Student: A loop histidine, flanked by an aspartate and a tyrosine, marks this site on a Schlafen AlbA-2 domain-containing protein from Candidatus Desantisbacteria. The binder is a nanobody, numbered sequentially rather than by an antibody scheme.

Target: MFLLANQEDLEKLLTELKVLSKETEWVEFKVDHYDPQEIGEYISALSNSACLHHKEKGYLVFGIEDKTHNVMGTHIKPKQKKVRGEELEHWLARQLNPRIDFVIHEFPYSGQKKRQSISKTKGLMIAIIRN

Starting nanobody: QVQLVESGGGLVQPGGSLRLSCAASRSTSSFYYTGWYRQAPGKERESVASHDDEGTALYADSVKGRFTISRDNAKNTVYLQMNSLKPEDTAVYYCTTRSYGERRDSWGQGTQVTVSS

A model of the two together, with the target as the first chain:
């Protein structure tokens, strides 16, 4: 699962995560609007929760409502977002002590992809956190 | 903490339009996130529209093409233009904002929108 690089695999993963009936302690859904420090805190918390529940991975998903599971998309742009001049993903990796392995994927999400509906495609961010 | 006051709600017929305003007590250019949520009776509060500090807007699928978020930093005000209103849009509408370094979103008190014959 650490090698989920293509859009179809990420969409399948998201569908599986959404089927969870309630917020699961190793899966966190957020819509948007967190600063980098809070993102790091969530990664650390999800790593710990996955370990406690004997899961190999934790998941942090931005762009989905936590209670309704409505897909809203996110403004977080991990490859463009800077923290004091440093790219967000790199900054997060440096800040986590002890080190936590994670991969951030940014991917477009749509129930059905259409050429004219590129504006209907929602950008999601998922951090896959390896315990 | 910033104070937010929504206005512009009311009763409107299906197909009608309303413009909601959210006046902020602080410069809206300092927010990295501004958004509109709504809550209908008996339902969870849901995101409707949002705006980042670069001017990019996101919309819930249920309102896309009908609603437009905008802001006027000179007036410290965020707007939601609502067109082609449907009875399903009936809800209390809240504006919300977030600045860097804040741990909590700021929320307004809400404004009622009722779409009914």
């Amino acid at each position: 699962m650490f090698l989920l690089a293509n859009q179809e695999d990420l969409e399948k993963l998201l569908t599986e995560l959404k089927v969870l009936s309630k917020e699961t302690e190793w899966v966190e859904f957020k819509v948007d609007h967190y600063d980098p420090q809070e993102i790091g805190e969530y990664i650390s918390a999800l790593s710990n929760s996955a370990c406690l529940h004997h899961k190999e991975k934790g998941y942090l998903v931005f762009g989905i409502e936590d209670k309704t599971h409505n897909v809203m998309g996110t403004h977080i742009k991990p490859k463009q977002k800077k923290v004091r001049g440093e790219e967000l993903e790199h900054w997060l990796a440096r800040q986590l002590n002890p080190r936590i392995d994670f991969v951030i994927h940014e991917f477009p999400y749509s129930g059905q992809k259409k050429r004219q509906s590129i504006s209907k495609t929602k950008g999601l961010m998922i951090a896959i956190i390896r315990n | 903490q910033v104070q937010l006051v929504e206005s512009g709600g009311g009763l409107v017929q299906p197909g009608g339009s309303l413009r909601l305003s959210c006046a902020a007590s602080r410069s809206t250019s300092s927010f990295y996130y501004t958004g509109w949520y709504r809550q209908a009776p008996g339902k969870e509060r849901e995101s409707v529209a949002s705006h980042d500090d670069e001017g990019t807007a996101l919309y819930a699928d249920s309102v896309k093409g009908r609603f437009t978020i905008s802001r006027d930093n000179a007036k410290n005000t965020v707007y939601l233009q609502m067109n082609s209103l449907k009875p399903e849009d009936t809800a209390v509408y809240y504006c919300t904002t977030r600045s860097y370094g804040e741990r909590r979103d700021s929320w307004g008190q809400g404004t009622q929108v009722t779409v009914s014959s």

Tutor: Every structure and outcome here is computed, and none rests on binding measurements.

Student: In CDR1, the binder's Tyr32 hydrogen-bonds to the target's backbone from His33 to Asp35, and its Tyr33 rests against target Asp32 and His33. CDR3's Glu102 grazes target Asp35 and Glu38. Does Y32Q/Y33S/E102S strengthen or weaken the complex?

Tutor: It strengthens it greatly in the prediction, becoming the running best. Gln32 bonds to the target's Tyr34 backbone, and Ser33 to target Asp32 and His33. Smaller polar groups may suit this loop, and losing Glu102 may ease repulsion, though their shares are unclear.

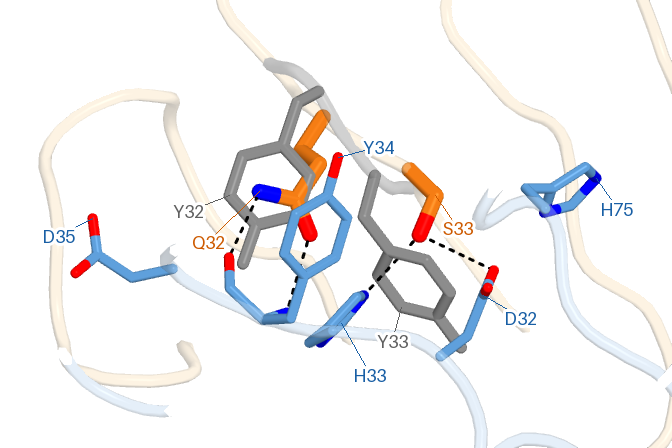
Y32Q/Y33S beside target Asp32, His33 and Tyr34, with old side chains gray, new ones orange and target residues blue. These views use one predicted model apiece and draw its polar contacts as dashes; some don't hold up in repeat predictions, and the text doesn't count them.

Student: The binder's Ser50 lies near target His75 and its Thr96 near His33, while Arg98 forms a salt bridge with target Glu38. Would S50E/T96V/R98W disrupt binding?

Tutor: Yes, severe disruption is predicted, with no reliable placement of the binder. Tryptophan cannot keep that salt bridge, which may contribute.

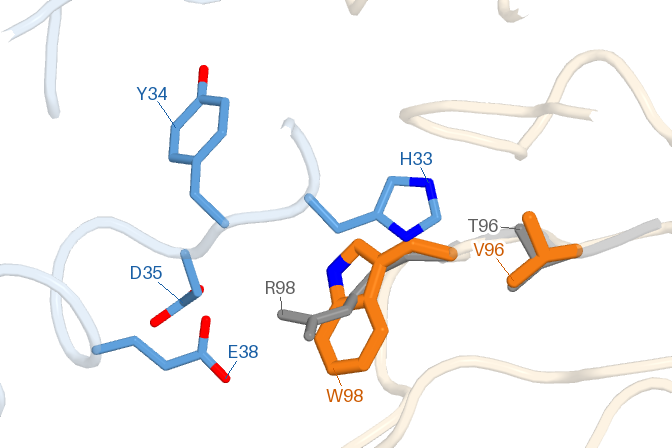
R98W/T96V overlaid on the earlier pose, near target His33 and Glu38.

Student: CDR2's Thr56 lies against target His75 and bonds to it through the backbone. What is the expected affinity change for T56E?

Tutor: An increase, making this the running best. Glu56 still bonds to His75 and adds a salt bridge to target Lys77, probably benefiting from its reach and negative charge.

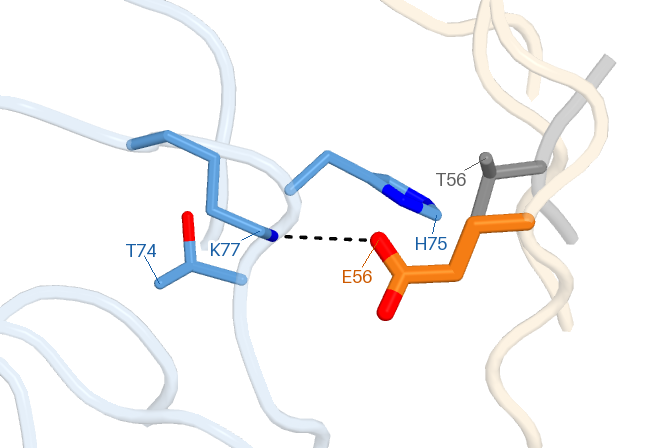
T56E with target Thr74, His75 and Lys77.

Student: CDR1's Thr34 has no lasting target contact. Should I expect T34M to boost binding?

Tutor: No, expect no change, so threonine stays. Methionine also makes no lasting contact.

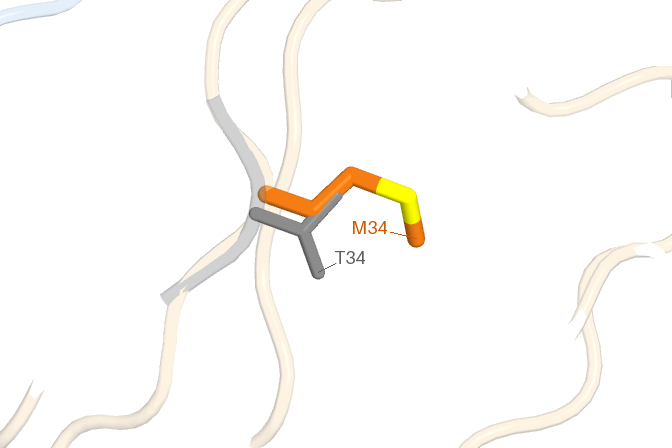
T34M, with no target residue close enough to draw.

Student: CDR3's Arg104 also sits clear of the target. Does R104E strengthen or weaken the complex?

Tutor: Neither, by prediction, and it is set aside. Glu104 stays out of contact, presumably too distant for its charge to matter much.

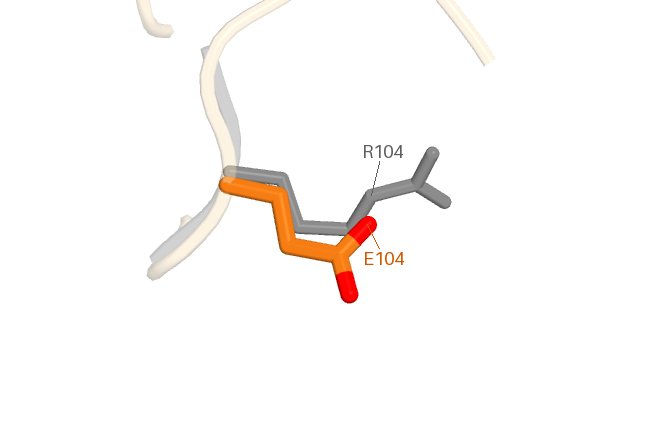
R104E, with no target residue in range.

Student: The binder's Ser33 bonds to target Asp32 and His33, Leu58 covers target Gly73 to His75, and Arg98 pairs with Glu38. Would S33Y/L58I/R98K disrupt binding?

Tutor: Yes, modelled binding falls sharply, leaving no dependable pose. Two changes look conservative, but tyrosine's bulk could displace serine's bonds; the cause isn't isolated.

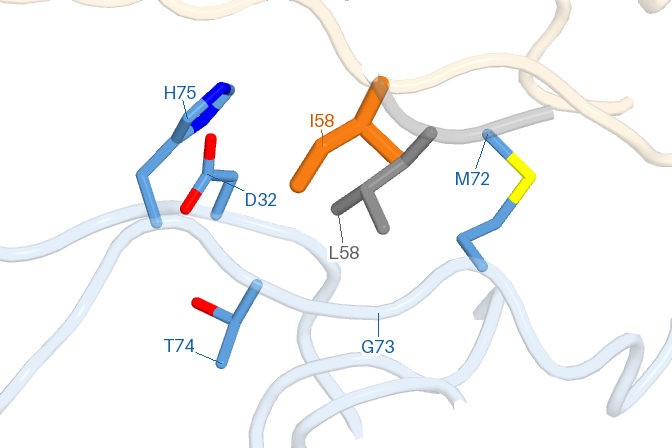
L58I beside target Gly73, Thr74 and His75.

Student: The binder's Gln32 touches target His33 and Tyr34, bonding to the latter's backbone. What is the expected affinity change for the reversion Q32Y?

Tutor: A large decrease. Tyrosine touches both residues but bonds to the target's Ile76 backbone instead, and the binder's Ser33 loses its bonds to Asp32 and His33. A new salt bridge from binder Asp53 to target Lys81 doesn't compensate. Glutamine apparently helps position its neighbor.

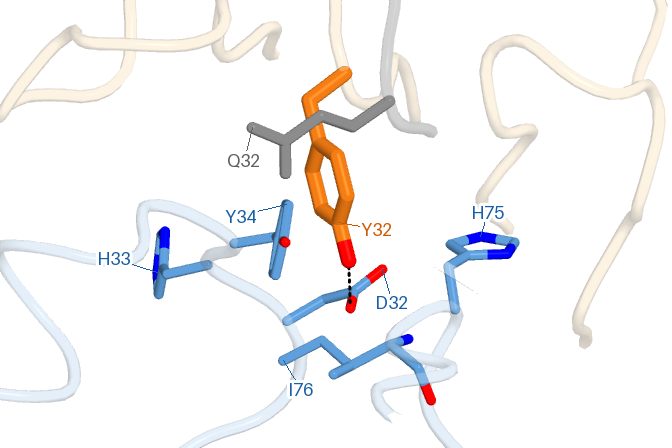
Q32Y among target His33, Tyr34 and Ile76.

Student: The binder's Asp52 and Leu58 contact target His75, while Ser33 bonds to target His33 and Thr96 brushes it. Should I expect S33H/D52Q/L58H/T96Q to boost binding?

Tutor: No, expect a steep decline, with no trustworthy pose. Larger side chains may crowd both target histidines.

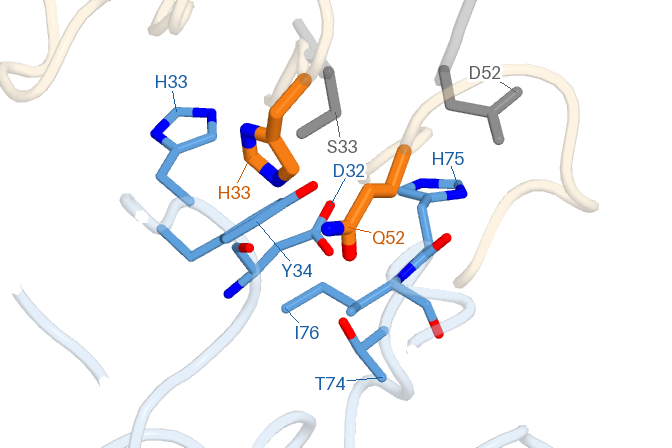
S33H/D52Q overlaid on the earlier pose, near target His33 and His75.

Student: Back to the binder's Gln32, bonded to the target's Tyr34 backbone: does Q32L strengthen or weaken the complex?

Tutor: It weakens it greatly in the model. Leucine, whose side chain cannot hydrogen-bond, shifts toward target Asp32 and His75, and Ser33 loses its bonds to target His33. Again, glutamine seems to hold CDR1 in place.

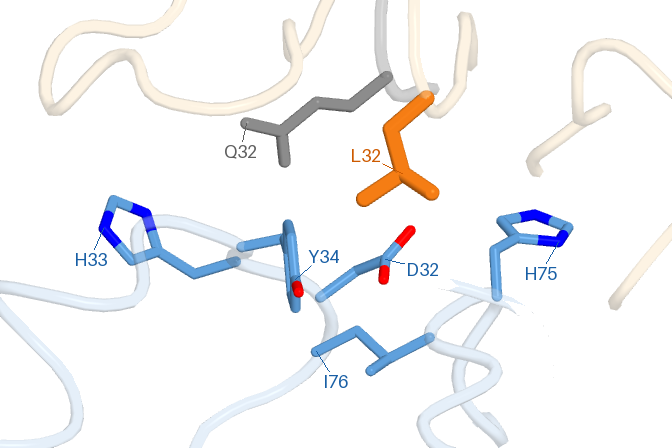
Q32L with target Asp32, Tyr34 and His75.

Student: The binder's Ser33 bonds to target Asp32 and His33, Tyr59's backbone to target Lys122, and Arg103 pairs with target Glu41. Would S33D/Y59A/R103Y disrupt binding?

Tutor: Yes, badly, according to the prediction, which finds no convincing arrangement. Aspartate might repel target Asp32, and tyrosine gives up the charge facing Glu41.

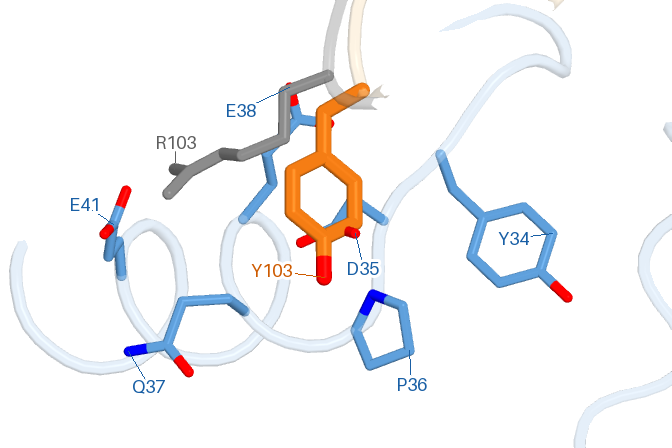
R103Y overlaid on the earlier pose, near target Asp35, Glu38 and Glu41.

Student: The binder's Gln32 bonds to target Tyr34, Thr97 skims target His33, and Arg98 and Arg103 pair with Glu38 and Glu41. What is the expected affinity change for Q32S/T97N/R98H/R103Y?

Tutor: A large decrease, with the binder's position uncertain. Removing both arginines from this acidic helix is a plausible cause, as is losing glutamine.

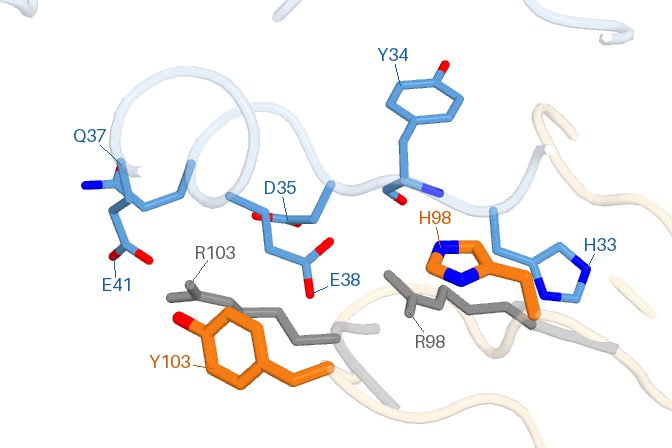
R103Y/R98H overlaid on the earlier pose, facing target Glu38 and Glu41.

Student: CDR2's Leu58 lies across target Gly73, Thr74 and His75. Should I expect L58K to boost binding?

Tutor: No, expect a sharp decline; this change alone leaves no credible pose. The patch probably wants leucine's shape and nonpolar surface, a reading consistent with the earlier isoleucine and histidine combinations.

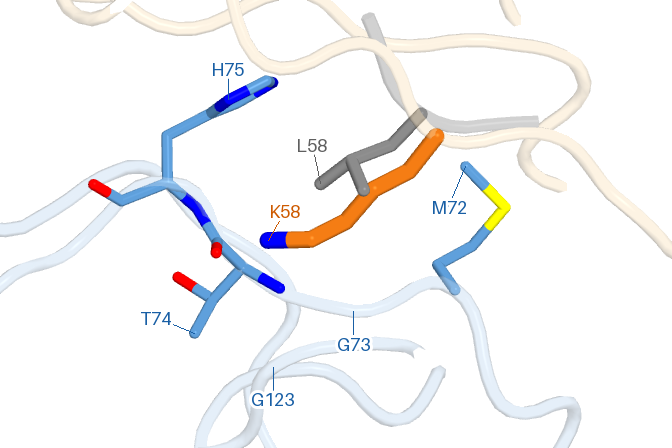
L58K overlaid on the earlier pose, beside target Gly73 to His75.

Student: The binder's Ser33 bonds to target Asp32 and His33, Asp52 to His75, and Tyr59's backbone to Lys122. Does S33L/D52I/Y59Q strengthen or weaken the complex?

Tutor: It is predicted to weaken it severely, and no clear pose emerges. Two hydrogen-bonding side chains turn nonpolar, which may leave their partners unsatisfied.

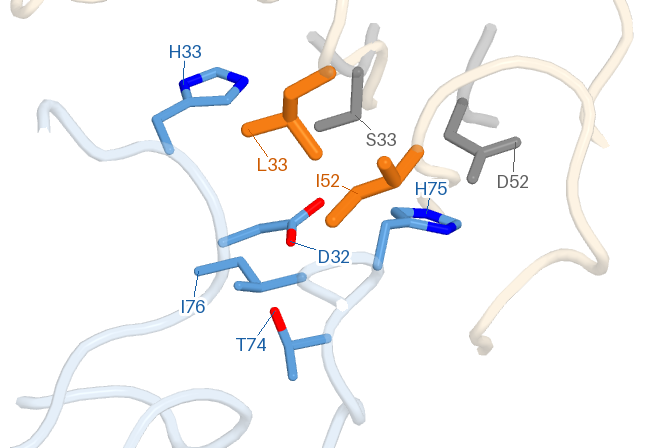
D52I/S33L overlaid on the earlier pose, near target Asp32, His33 and His75.

Student: The binder's Glu54, Ser99 and Arg104 lack stable target contacts, and Tyr100 just brushes target Tyr34 and Lys81. Would E54Q/S99L/Y100K/R104E disrupt binding?

Tutor: No, it enhances predicted binding and becomes the running best. None of the new residues holds a contact, but Arg98 now lies against target Tyr34 and bonds to its backbone. CDR3 may settle differently, though the contacts don't reveal which change helps.

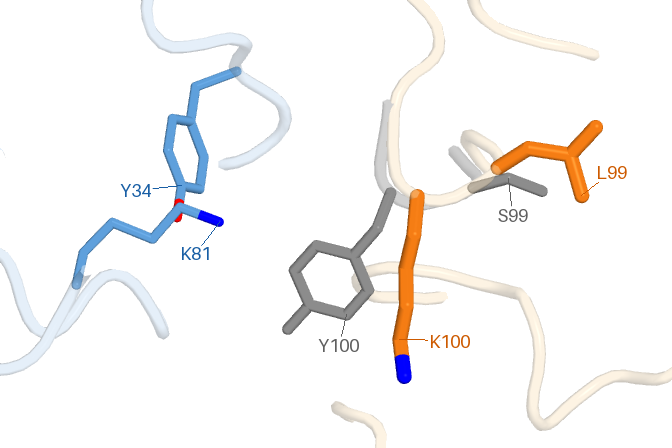
Y100K/S99L with target Tyr34 and Lys81.

Student: The binder's Gln32 and Arg98 bond to the target's Tyr34 backbone, Arg98 also pairs with Glu38, and Asp105 bonds to target His33. What is the expected affinity change for Q32V/R98W/D105M?

Tutor: A large decrease. Trp98 bonds to His33 and spreads along the loop, and Met105 touches His33, but all those original links vanish. Added packing seems a poor substitute.

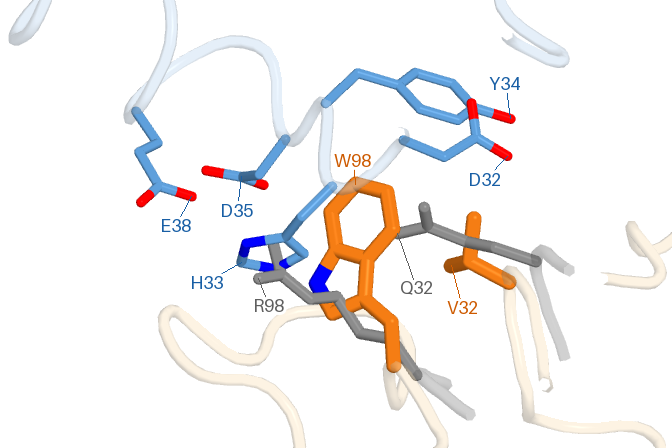
R98W/Q32V near target His33, Tyr34 and Glu38.

Student: The binder's Ser50 and Glu56 bond to target His75, Glu56 pairs with Lys77, Thr97 grazes His33, and Arg103 pairs with Glu41. Should I expect S50T/E56I/T97S/R103Y to boost binding?

Tutor: No, expect a major decline, without a settled pose. Forfeiting both salt bridges may explain it.

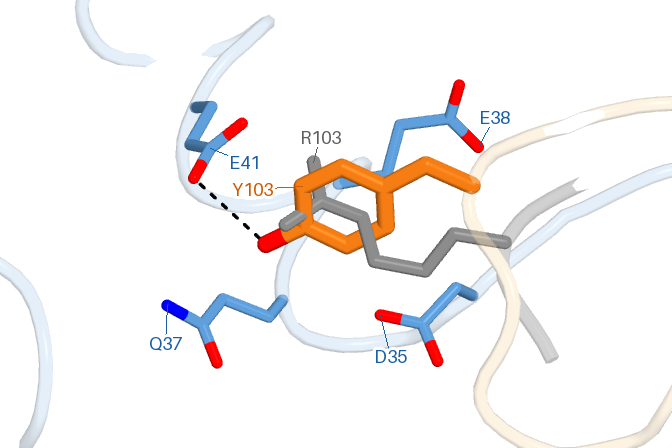
R103Y beside target Asp35, Glu38 and Glu41.

Student: The binder's Thr34 remains out of contact. In the current running best, does T34M strengthen or weaken the complex?

Tutor: Neither, as computed, so it isn't kept. Methionine again finds no steady partner.

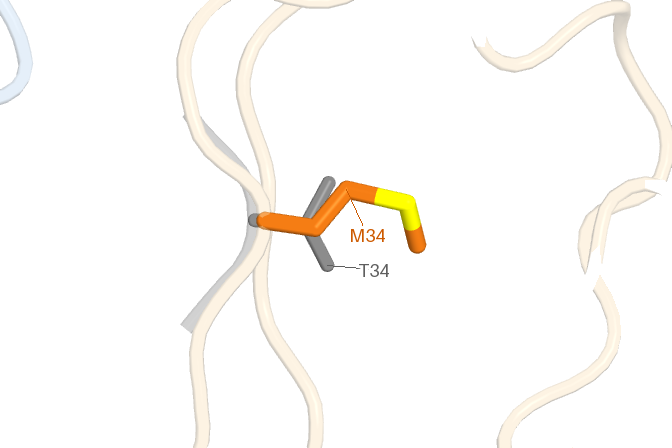
T34M, without any target residue near enough to show.

Student: The binder's Thr96 skims target His33, Ser102 skims Tyr34 and Asp35, and Arg103 pairs with Glu41. Would T96I/S102G/R103N disrupt binding?

Tutor: Yes, heavy disruption is predicted, with no secure placement. Asparagine lacks arginine's reach and charge, and glycine might loosen CDR3.

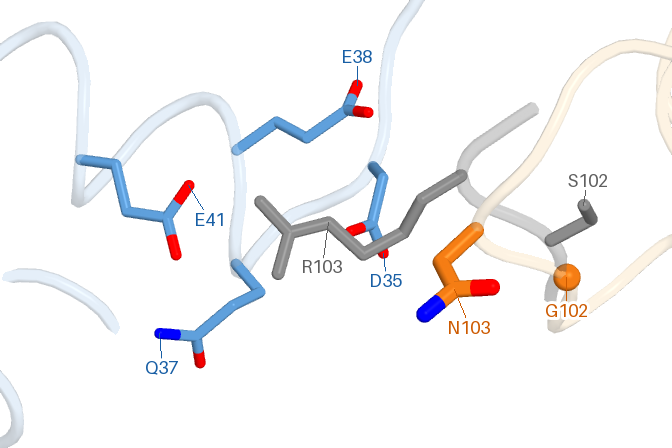
R103N/S102G near target Asp35, Glu38 and Glu41.

Student: Which design comes out best, and what does this target want?

Tutor: The best combines Y32Q/Y33S/E102S, T56E and E54Q/S99L/Y100K/R104E. It is predicted to bind far better than the start, with a confidently modelled interface.

Final nanobody: QVQLVESGGGLVQPGGSLRLSCAASRSTSSFQSTGWYRQAPGKERESVASHDDQGEALYADSVKGRFTISRDNAKNTVYLQMNSLKPEDTAVYYCTTRLKGSREDSWGQGTQVTVSS

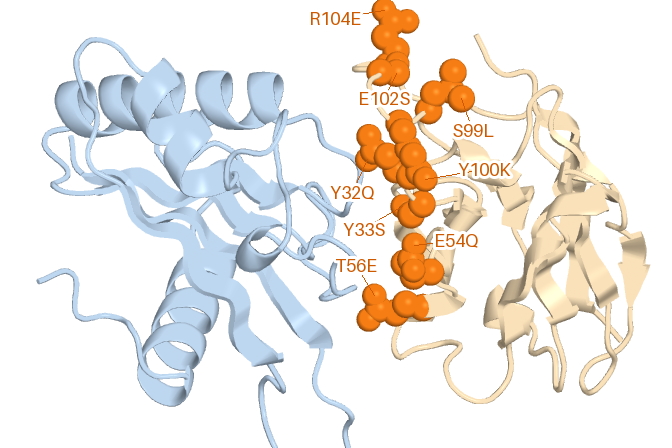
The final complex, target pale blue and binder pale orange, with side chains that differ from the start as orange spheres.

Tutor: The predictions favor hydrogen-bonding groups at the target's Asp32 to Tyr34 loop: binder Gln32, a small Ser33, and Asp105. Around target His75, they favor Leu58 for packing, polar Ser50 and Asp52, and Glu56 reaching Lys77. Binder Arg98 and Arg103 supply positive charge for target Glu38 and Glu41, while framework Asp61 pairs with target Lys122.

Single changes support Gln32, Glu56 and Leu58 most directly; the case for Ser33 and the arginines rests on contacts and combined changes. Binder positions 34 and 104 appear tolerant. The predictions argue against tyrosine or leucine at 32, lysine at 58, and combinations that enlarge Ser33 or remove either interface arginine.